# Nanobody variants against an Actinomycetes asparaginase-domain protein

Target, an L-asparaginase N-terminal domain-containing protein: MTDRILVLTTGGTIDKEYSLAGELVIGAPTVPRLLEPVLSTLEFRVEEVLAKDSLDLDDDDRALIRQRVLEAEEDRIVLTHGTDTMTATAEAIGTVRDRVVVLTGAMQPARMRDSDASFNLGAAVAAVQLLPPGVYVAMSGRVLPAGAVVKDRAAGVFLPA

Starting nanobody: QLQLVESGGGLVQAGGSLRLSCTASGFTGVMGWFRQGPGKEREFVASIGRDGRVAMYADSVKGRFTISRDNAKNTLYLQMNSLKSEDTAVYYCATTEGPRGAWLEEDPKIYWGKGTRVTVSS

Predicted complex (target, then binder):
Amino acid sequence: MTDRILVLTTGGTIDKEYSLAGELVIGAPTVPRLLEPVLSTLEFRVEEVLAKDSLDLDDDDRALIRQRVLEAEEDRIVLTHGTDTMTATAEAIGTVRDRVVVLTGAMQPARMRDSDASFNLGAAVAAVQLLPPGVYVAMSGRVLPAGAVVKDRAAGVFLPA
Amino acid sequence: QLQLVESGGGLVQAGGSLRLSCTASGFTGVMGWFRQGPGKEREFVASIGRDGRVAMYADSVKGRFTISRDNAKNTLYLQMNSLKSEDTAVYYCATTEGPRGAWLEEDPKIYWGKGTRVTVSS
């Protein structure tokens, strides 16, 4: 077992930035930027799996994400993901017995000053160290198991199912 | 003036290993390795944060390459294992001056080394 946390990134709003045309587009992973100012001895390996809006993910994409989760050397995994279909990916990863997988993301791009990205990432990092093996979603100040969480799109929050 | 000097390049057979080093003459921020293969544009290989805790890798090298840094020696490393012919390139050390980790056009100060050549023969 390593003492390192793996962060898998897939895109979504957390990684969006404005293009020269003024459109929000998915750019490079923002997790390294979010982690850099944190004074800590925790080690992280960041791996970009995909760079897509979650509405653009298909079953093959979710299977790839699942494969990367299962193949990881690390037993503590944070997965950054777009919010619209995050719960579908959490369920597609399925049952894991030897690792903790916590999905998170942001309702606002990490590059924005008032983004929820740092808060959600912090919650995911804490959760991955404390929870028993399984798949969880850390959003909206809650940490809930896969299958027990829904996104209320009108309110923009994640709630118990 | 910040200077970055790469070393450790050379000729190696496929499946072999090589370790690159980059020594900086001054303060460095986020550091990284980039490479440019024959007829290709320069591409990202790996980066590592200022304190060495956060590493990121291009998908093409994950599991085979390891980035590290020794701040006491002001030196960046790239351990390259299981080398493939596709890894043949000139490898460049880079650093940013500011707190940004992005290598995008909005970061006006990226410092580059002169590069070290790696040739992987079959």

The site spans a target helix bearing Pro32, Arg33, Leu35 and Glu36, the following loop, and the strand from Glu43 to Glu48. Binder Arg53 and Ala55 pair with that strand through backbone hydrogen bonds, while binder Val54 rests against target Pro32, Leu35 and Phe44. Numbering is sequential along each chain and follows no antibody scheme.

All structures and binding outcomes here come from computation, with no experimental measurement.

## Step 1: G49Y and R53N

Computed binding goes down with G49Y and R53N. Binder Arg53 normally hydrogen bonds to the backbone of target Leu35, Val38, Ser40 and Leu42. Asparagine may lack the reach, and tyrosine may crowd target Glu36, but the variant cannot be placed reliably.

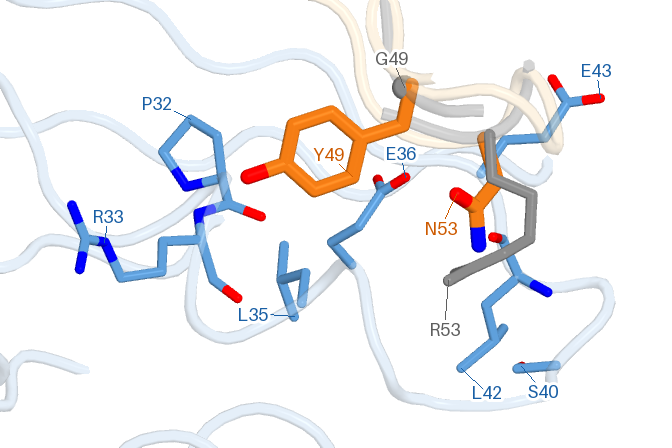
R53N and G49Y on the earlier pose near target Leu35, Glu36 and Ser40, with old side chains gray, new ones orange and target residues blue. In every panel, a dashed line is a polar contact in that particular model; a bond that most other predictions lack is treated as absent in the text.

## Step 2: V30K and A55I

V30K with A55I gives a poorer predicted binder than the start. Binder Val30 only grazes target Glu36, while Ala55 pairs with target Phe44 and Val46. Without a dependable model of the variant, neither larger side chain can be singled out.

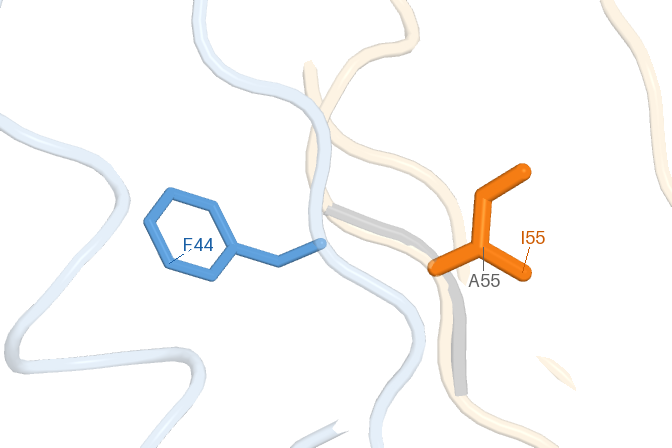
A55I beside target Phe44.

## Step 3: R53Q and R100K

The calculation disfavors R53Q with R100K. Lysine preserves a positive charge that sat near target Arg33 and Arg111, and glutamine offers the target loop fewer hydrogen bond donors than arginine. That loss may matter, though the new geometry is uncertain.

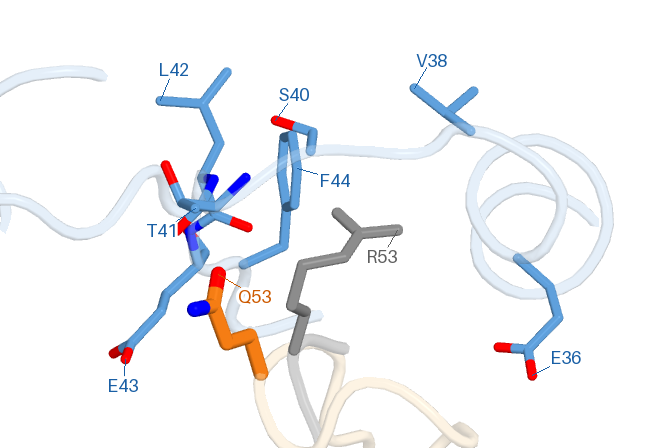
R53Q on the earlier pose, near target Val38, Ser40 and Leu42.

## Step 4: R50K and R53S

R50K and R53S lower computed binding relative to the start. Binder Arg50 bonds to target Glu36 through its backbone, which lysine could also do. Suspicion therefore falls on the short Ser53, although no trustworthy structure confirms this.

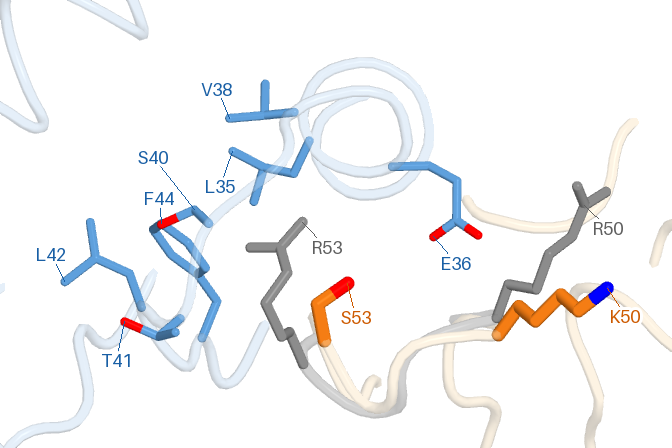
R53S and R50K on the earlier pose, near target Glu36 and Ser40.

## Step 5: D51Y, R53S and A55G

Together, D51Y, R53S and A55G make a poorer predicted binder, so the start stands. Its placement is unresolved. Tyrosine removes a negative charge near target Glu36, but losing binder Arg53 and loosening the paired strand with glycine may outweigh any benefit.

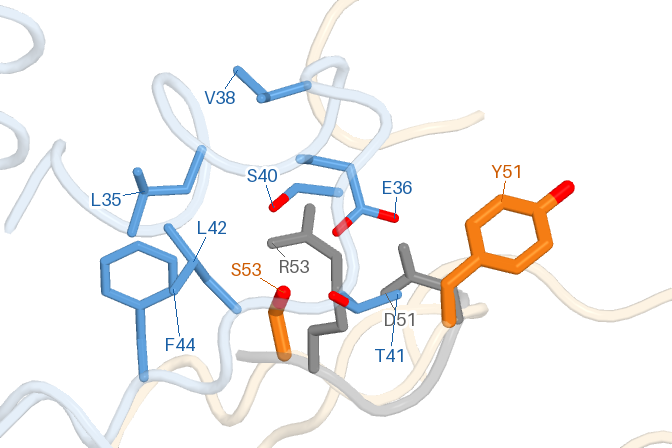
R53S and D51Y on the earlier pose, near target Glu36, Val38 and Ser40.

## Step 6: D51S and G101E

Computed binding goes up with D51S and G101E, and both are carried forward. Binder Asp51 sat close to target Glu36, acid against acid, whereas Ser51 hydrogen bonds to it through both backbone and side chain. Binder position 101 has no steady contact before or after, so relief of repulsion is the likelier explanation, though neither edit is isolated.

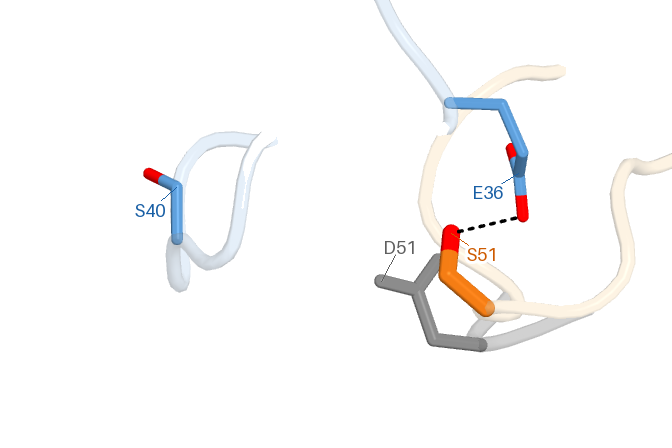
D51S beside target Glu36 and Ser40.

## Step 7: P99N, R100P and P108E

The calculation favors P99N, R100P and P108E, which join the best design so far. None of the replaced residues held a steady contact. Binder Pro100 now lies against target Pro32 and Arg33, and that arginine also meets binder Glu101 and, lightly, Asn99. Glu108 makes no lasting contact.

At target Glu36, binder Arg50 gains a salt bridge as Ser51 loses its hydrogen bonds. A stiffer, less positive binder loop plausibly suits the arginine-bearing helix.

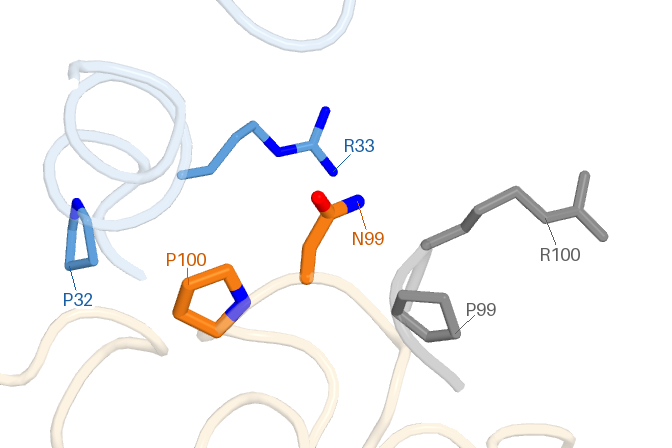
R100P and P99N near target Pro32 and Arg33, with the old binder laid onto the new pose.

## Step 8: A55W and E101T

A55W with E101T is a poorer predicted binder than the step 7 design. The pose shifts, and Trp55 meets target Pro32, Leu35 and Glu36 instead of pairing with the strand. Thr101 touches target Pro32 but lacks Glu101's salt bridges to target Arg33 and Arg111. The new contacts apparently do not repay those lost.

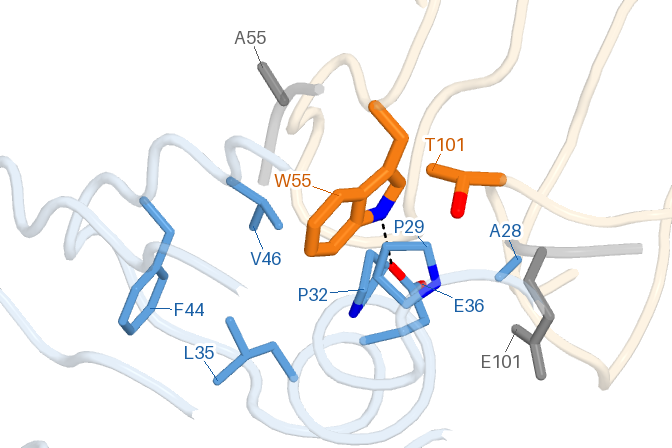
A55W and E101T among target Pro32, Leu35, Glu36 and Phe44.

## Step 9: V30K, V54F and E101W

Computed binding drops sharply with V30K, V54F and E101W. No convincing complex emerges. Phenylalanine may overfill the hydrophobic patch that holds binder Val54, and tryptophan replaces an acid facing target arginines with neutral bulk.

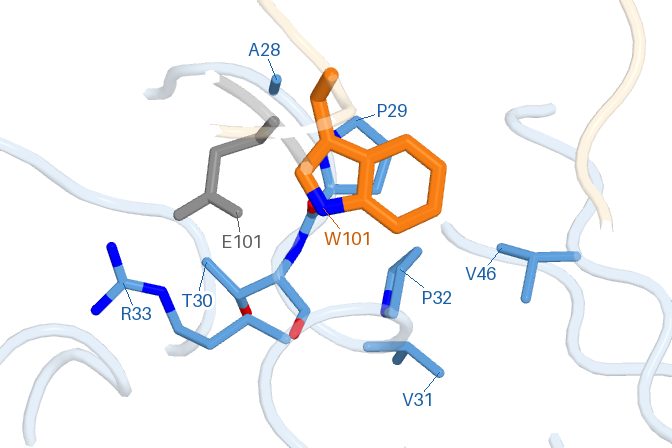
E101W on the earlier pose, near target Ala28, Pro32 and Arg33.

## Step 10: R53S and E101G

R53S with E101G is strongly disfavored by the calculation. The edits remove side chains that engage target Ser40 to Leu42 and target Arg33 and Arg111, respectively. Weakening both areas at once may explain why the model finds no clear binding mode.

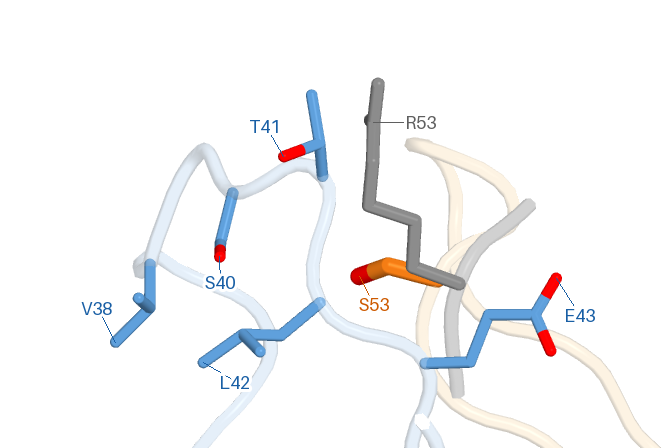
R53S beside target Ser40, Thr41 and Leu42.

## Step 11: G49A and P100E

G49A and P100E yield a far poorer predicted binder. Its orientation is uncertain. Binder Gly49, which skims target Glu36, may have no room for a methyl group, and glutamate gives up the proline ring that fitted against target Pro32 and Arg33.

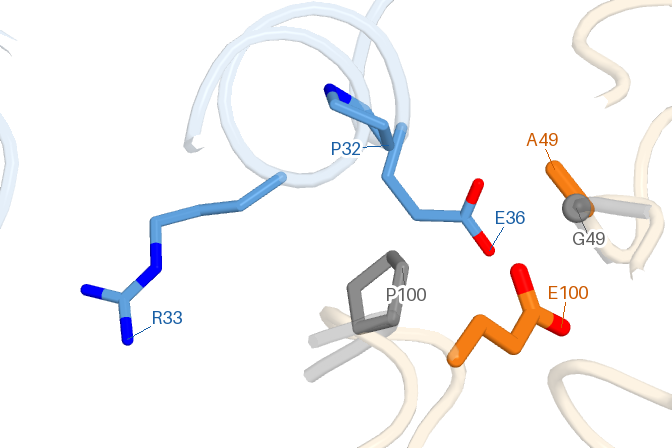
P100E and G49A on the earlier pose, near target Pro32, Arg33 and Glu36.

## Step 12: R50D and E101G

Computed binding is about unchanged by R50D and E101G, and neither is kept. Both positions lose their salt bridges, and Asp50 brings a like charge near target Glu36. Its backbone bond to that residue survives, however, and binder Ser51 and Arg53 gain hydrogen bonds there, perhaps compensating.

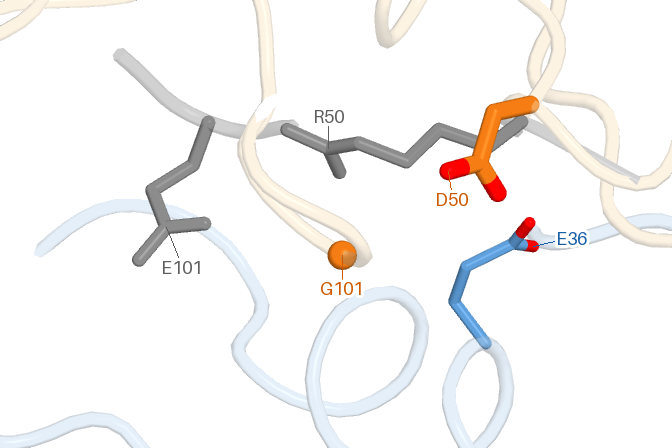
E101G and R50D with target Glu36, the old binder laid onto the new pose.

## Step 13: V54I and E101G

V54I with E101G leaves predicted binding roughly level, so the step 7 design remains. Ile54 keeps target Leu35 and Phe44 and trades Pro32 for Glu36. Gly101 loses touch with the target, but binder Glu105 forms a salt bridge to target Arg111, possibly offsetting this. The repeated tolerance of E101G points toward R53S as the main liability in step 10.

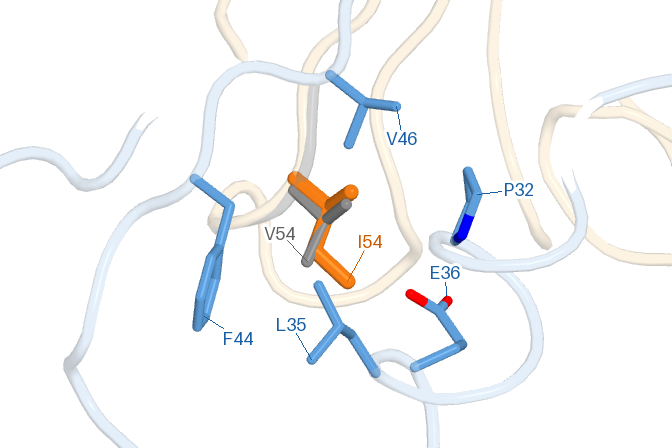
V54I among target Pro32, Leu35, Glu36 and Phe44.

## Step 14: G49R and E101V

The calculation heavily disfavors G49R with E101V. Since binder Glu101 can be lost at little cost, crowding by Arg49 or a poor fit of branched Val101 seems likelier than lost charge alone. The modelled complex is too uncertain to decide.

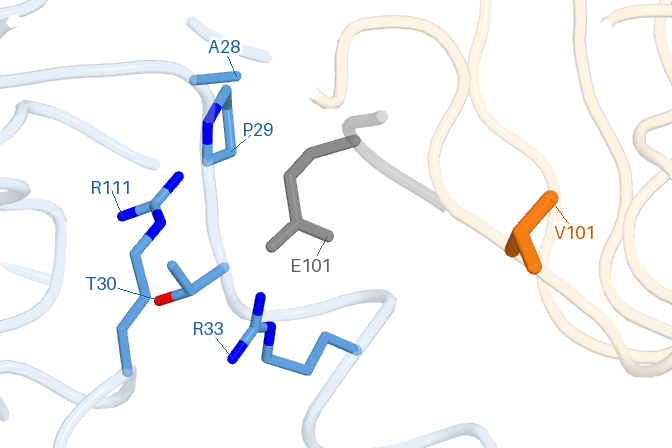
E101V on the earlier pose, near target Ala28, Arg33 and Arg111.

## Step 15: R53M, A55I and E101Q

Computed binding goes far down with R53M, A55I and E101Q. Strand pairing survives, and Met53 nestles against target Leu35, Val38, Ser40 and Phe44, but cannot reproduce arginine's hydrogen bond to the Ser40 backbone. Salt bridges from binder positions 50 and 101 also disappear. Packing alone seems a weak substitute for these polar contacts.

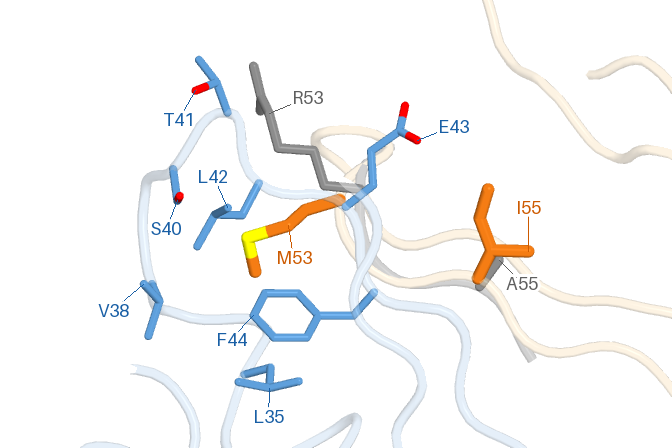
R53M and A55I near target Leu35, Val38, Ser40 and Phe44.

## Step 16: R50S and R53G

The R50S and R53G variant is a much poorer predicted binder. It lacks both the salt-bridge partner for target Glu36 and the side chain that reaches the target loop, and it cannot be positioned with confidence. Step 12 tolerates replacing binder Arg50, making Arg53 the likelier loss to matter.

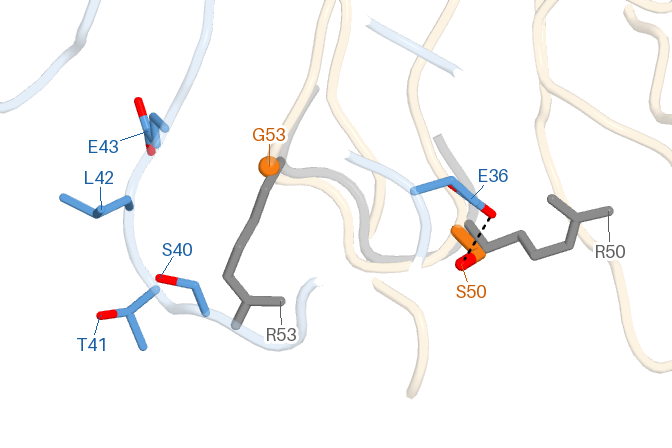
R53G and R50S near target Glu36, Ser40 and Thr41.

## Step 17: A55M, M56V and E101N

A55M, M56V and E101N bring computed binding down. Met55 keeps the strand pairing and adds contact with target Glu43. The shorter Val56 touches target Pro32 instead of Pro29 and Val46, while Asn101 exchanges salt bridges for a hydrogen bond to the target Pro29 backbone. Reduced reach at binder position 56 may contribute.

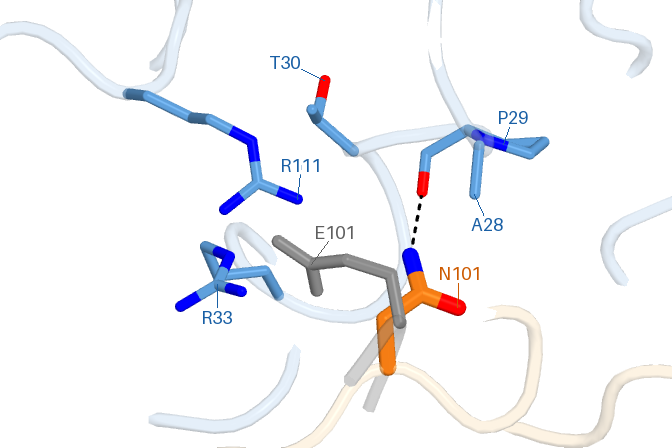
E101N near target Pro29, Arg33 and Arg111.

## Step 18: L104S and K109Y

L104S with K109Y is a far better predicted binder than the step 7 design, and both edits are kept. Neither old residue had a steady contact, nor does Tyr109, and Ser104 only brushes target Ala28 and Pro29.

Elsewhere, binder Tyr57 gains a backbone bond with target Val46 and Ser51 regains its bonds to target Glu36, while binder Arg50 and Lys62 lose salt bridges to target Glu36 and Glu47, respectively. The edited residues' own contacts do not explain the gain, which may come indirectly from loop shape.

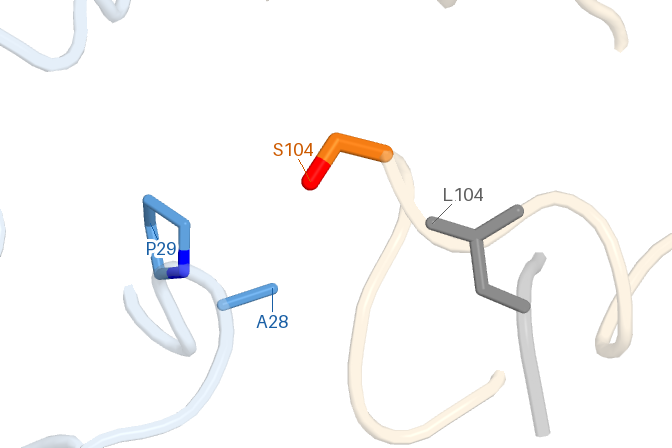
L104S near target Ala28 and Pro29, with the old binder laid onto the new pose.

## The resulting design

The best design overall carries D51S, P99N, R100P, G101E, L104S, P108E and K109Y. Its computed binding is far above that of the start, and its interface is confidently predicted.

Final sequence: QLQLVESGGGLVQAGGSLRLSCTASGFTGVMGWFRQGPGKEREFVASIGRSGRVAMYADSVKGRFTISRDNAKNTLYLQMNSLKSEDTAVYYCATTEGNPEAWSEEDEYIYWGKGTRVTVSS

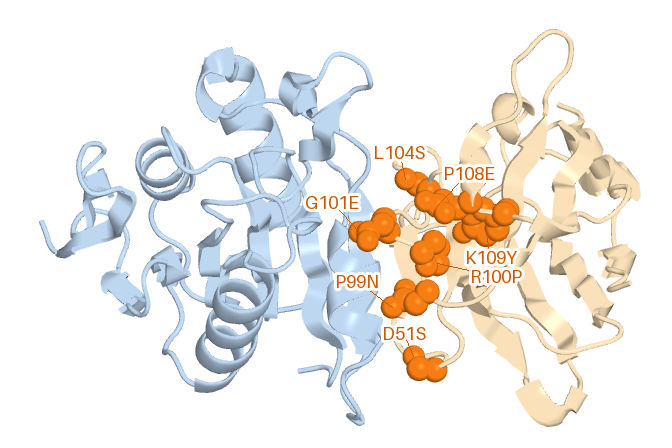
The final complex, with the target pale blue, the binder pale orange and side chains that differ from the start as orange spheres.

## What this target wants from a binder

The predictions favor backbone pairing from binder positions 53, 55 and 57 to target Phe44 and Val46. Arginine at 53 also donates hydrogen bonds to the target loop, and every variant replacing it fares worse, though always alongside other edits. Valine or isoleucine at binder position 54 and methionine at 56 suit the hydrophobic surface between helix and strand.

Near target Glu36, the calculation favors a small, neutral hydrogen bond donor such as binder Ser51. Around target Arg33, it favors a loop with Asn99, Pro100, Glu101 and Trp103, although the acid is replaceable by glycine in some combinations. Binder Ser104 and Tyr109 are favored as a pair. At the edge, binder Asp59 and Lys62 complement target Arg68 and Glu71.

The predictions argue against replacing binder Arg53 or Ala55, enlarging Gly49, or placing lysine at 30 or an aromatic ring at 54. Each caution rests on combined edits, and the case for keeping Arg53 has the broadest support.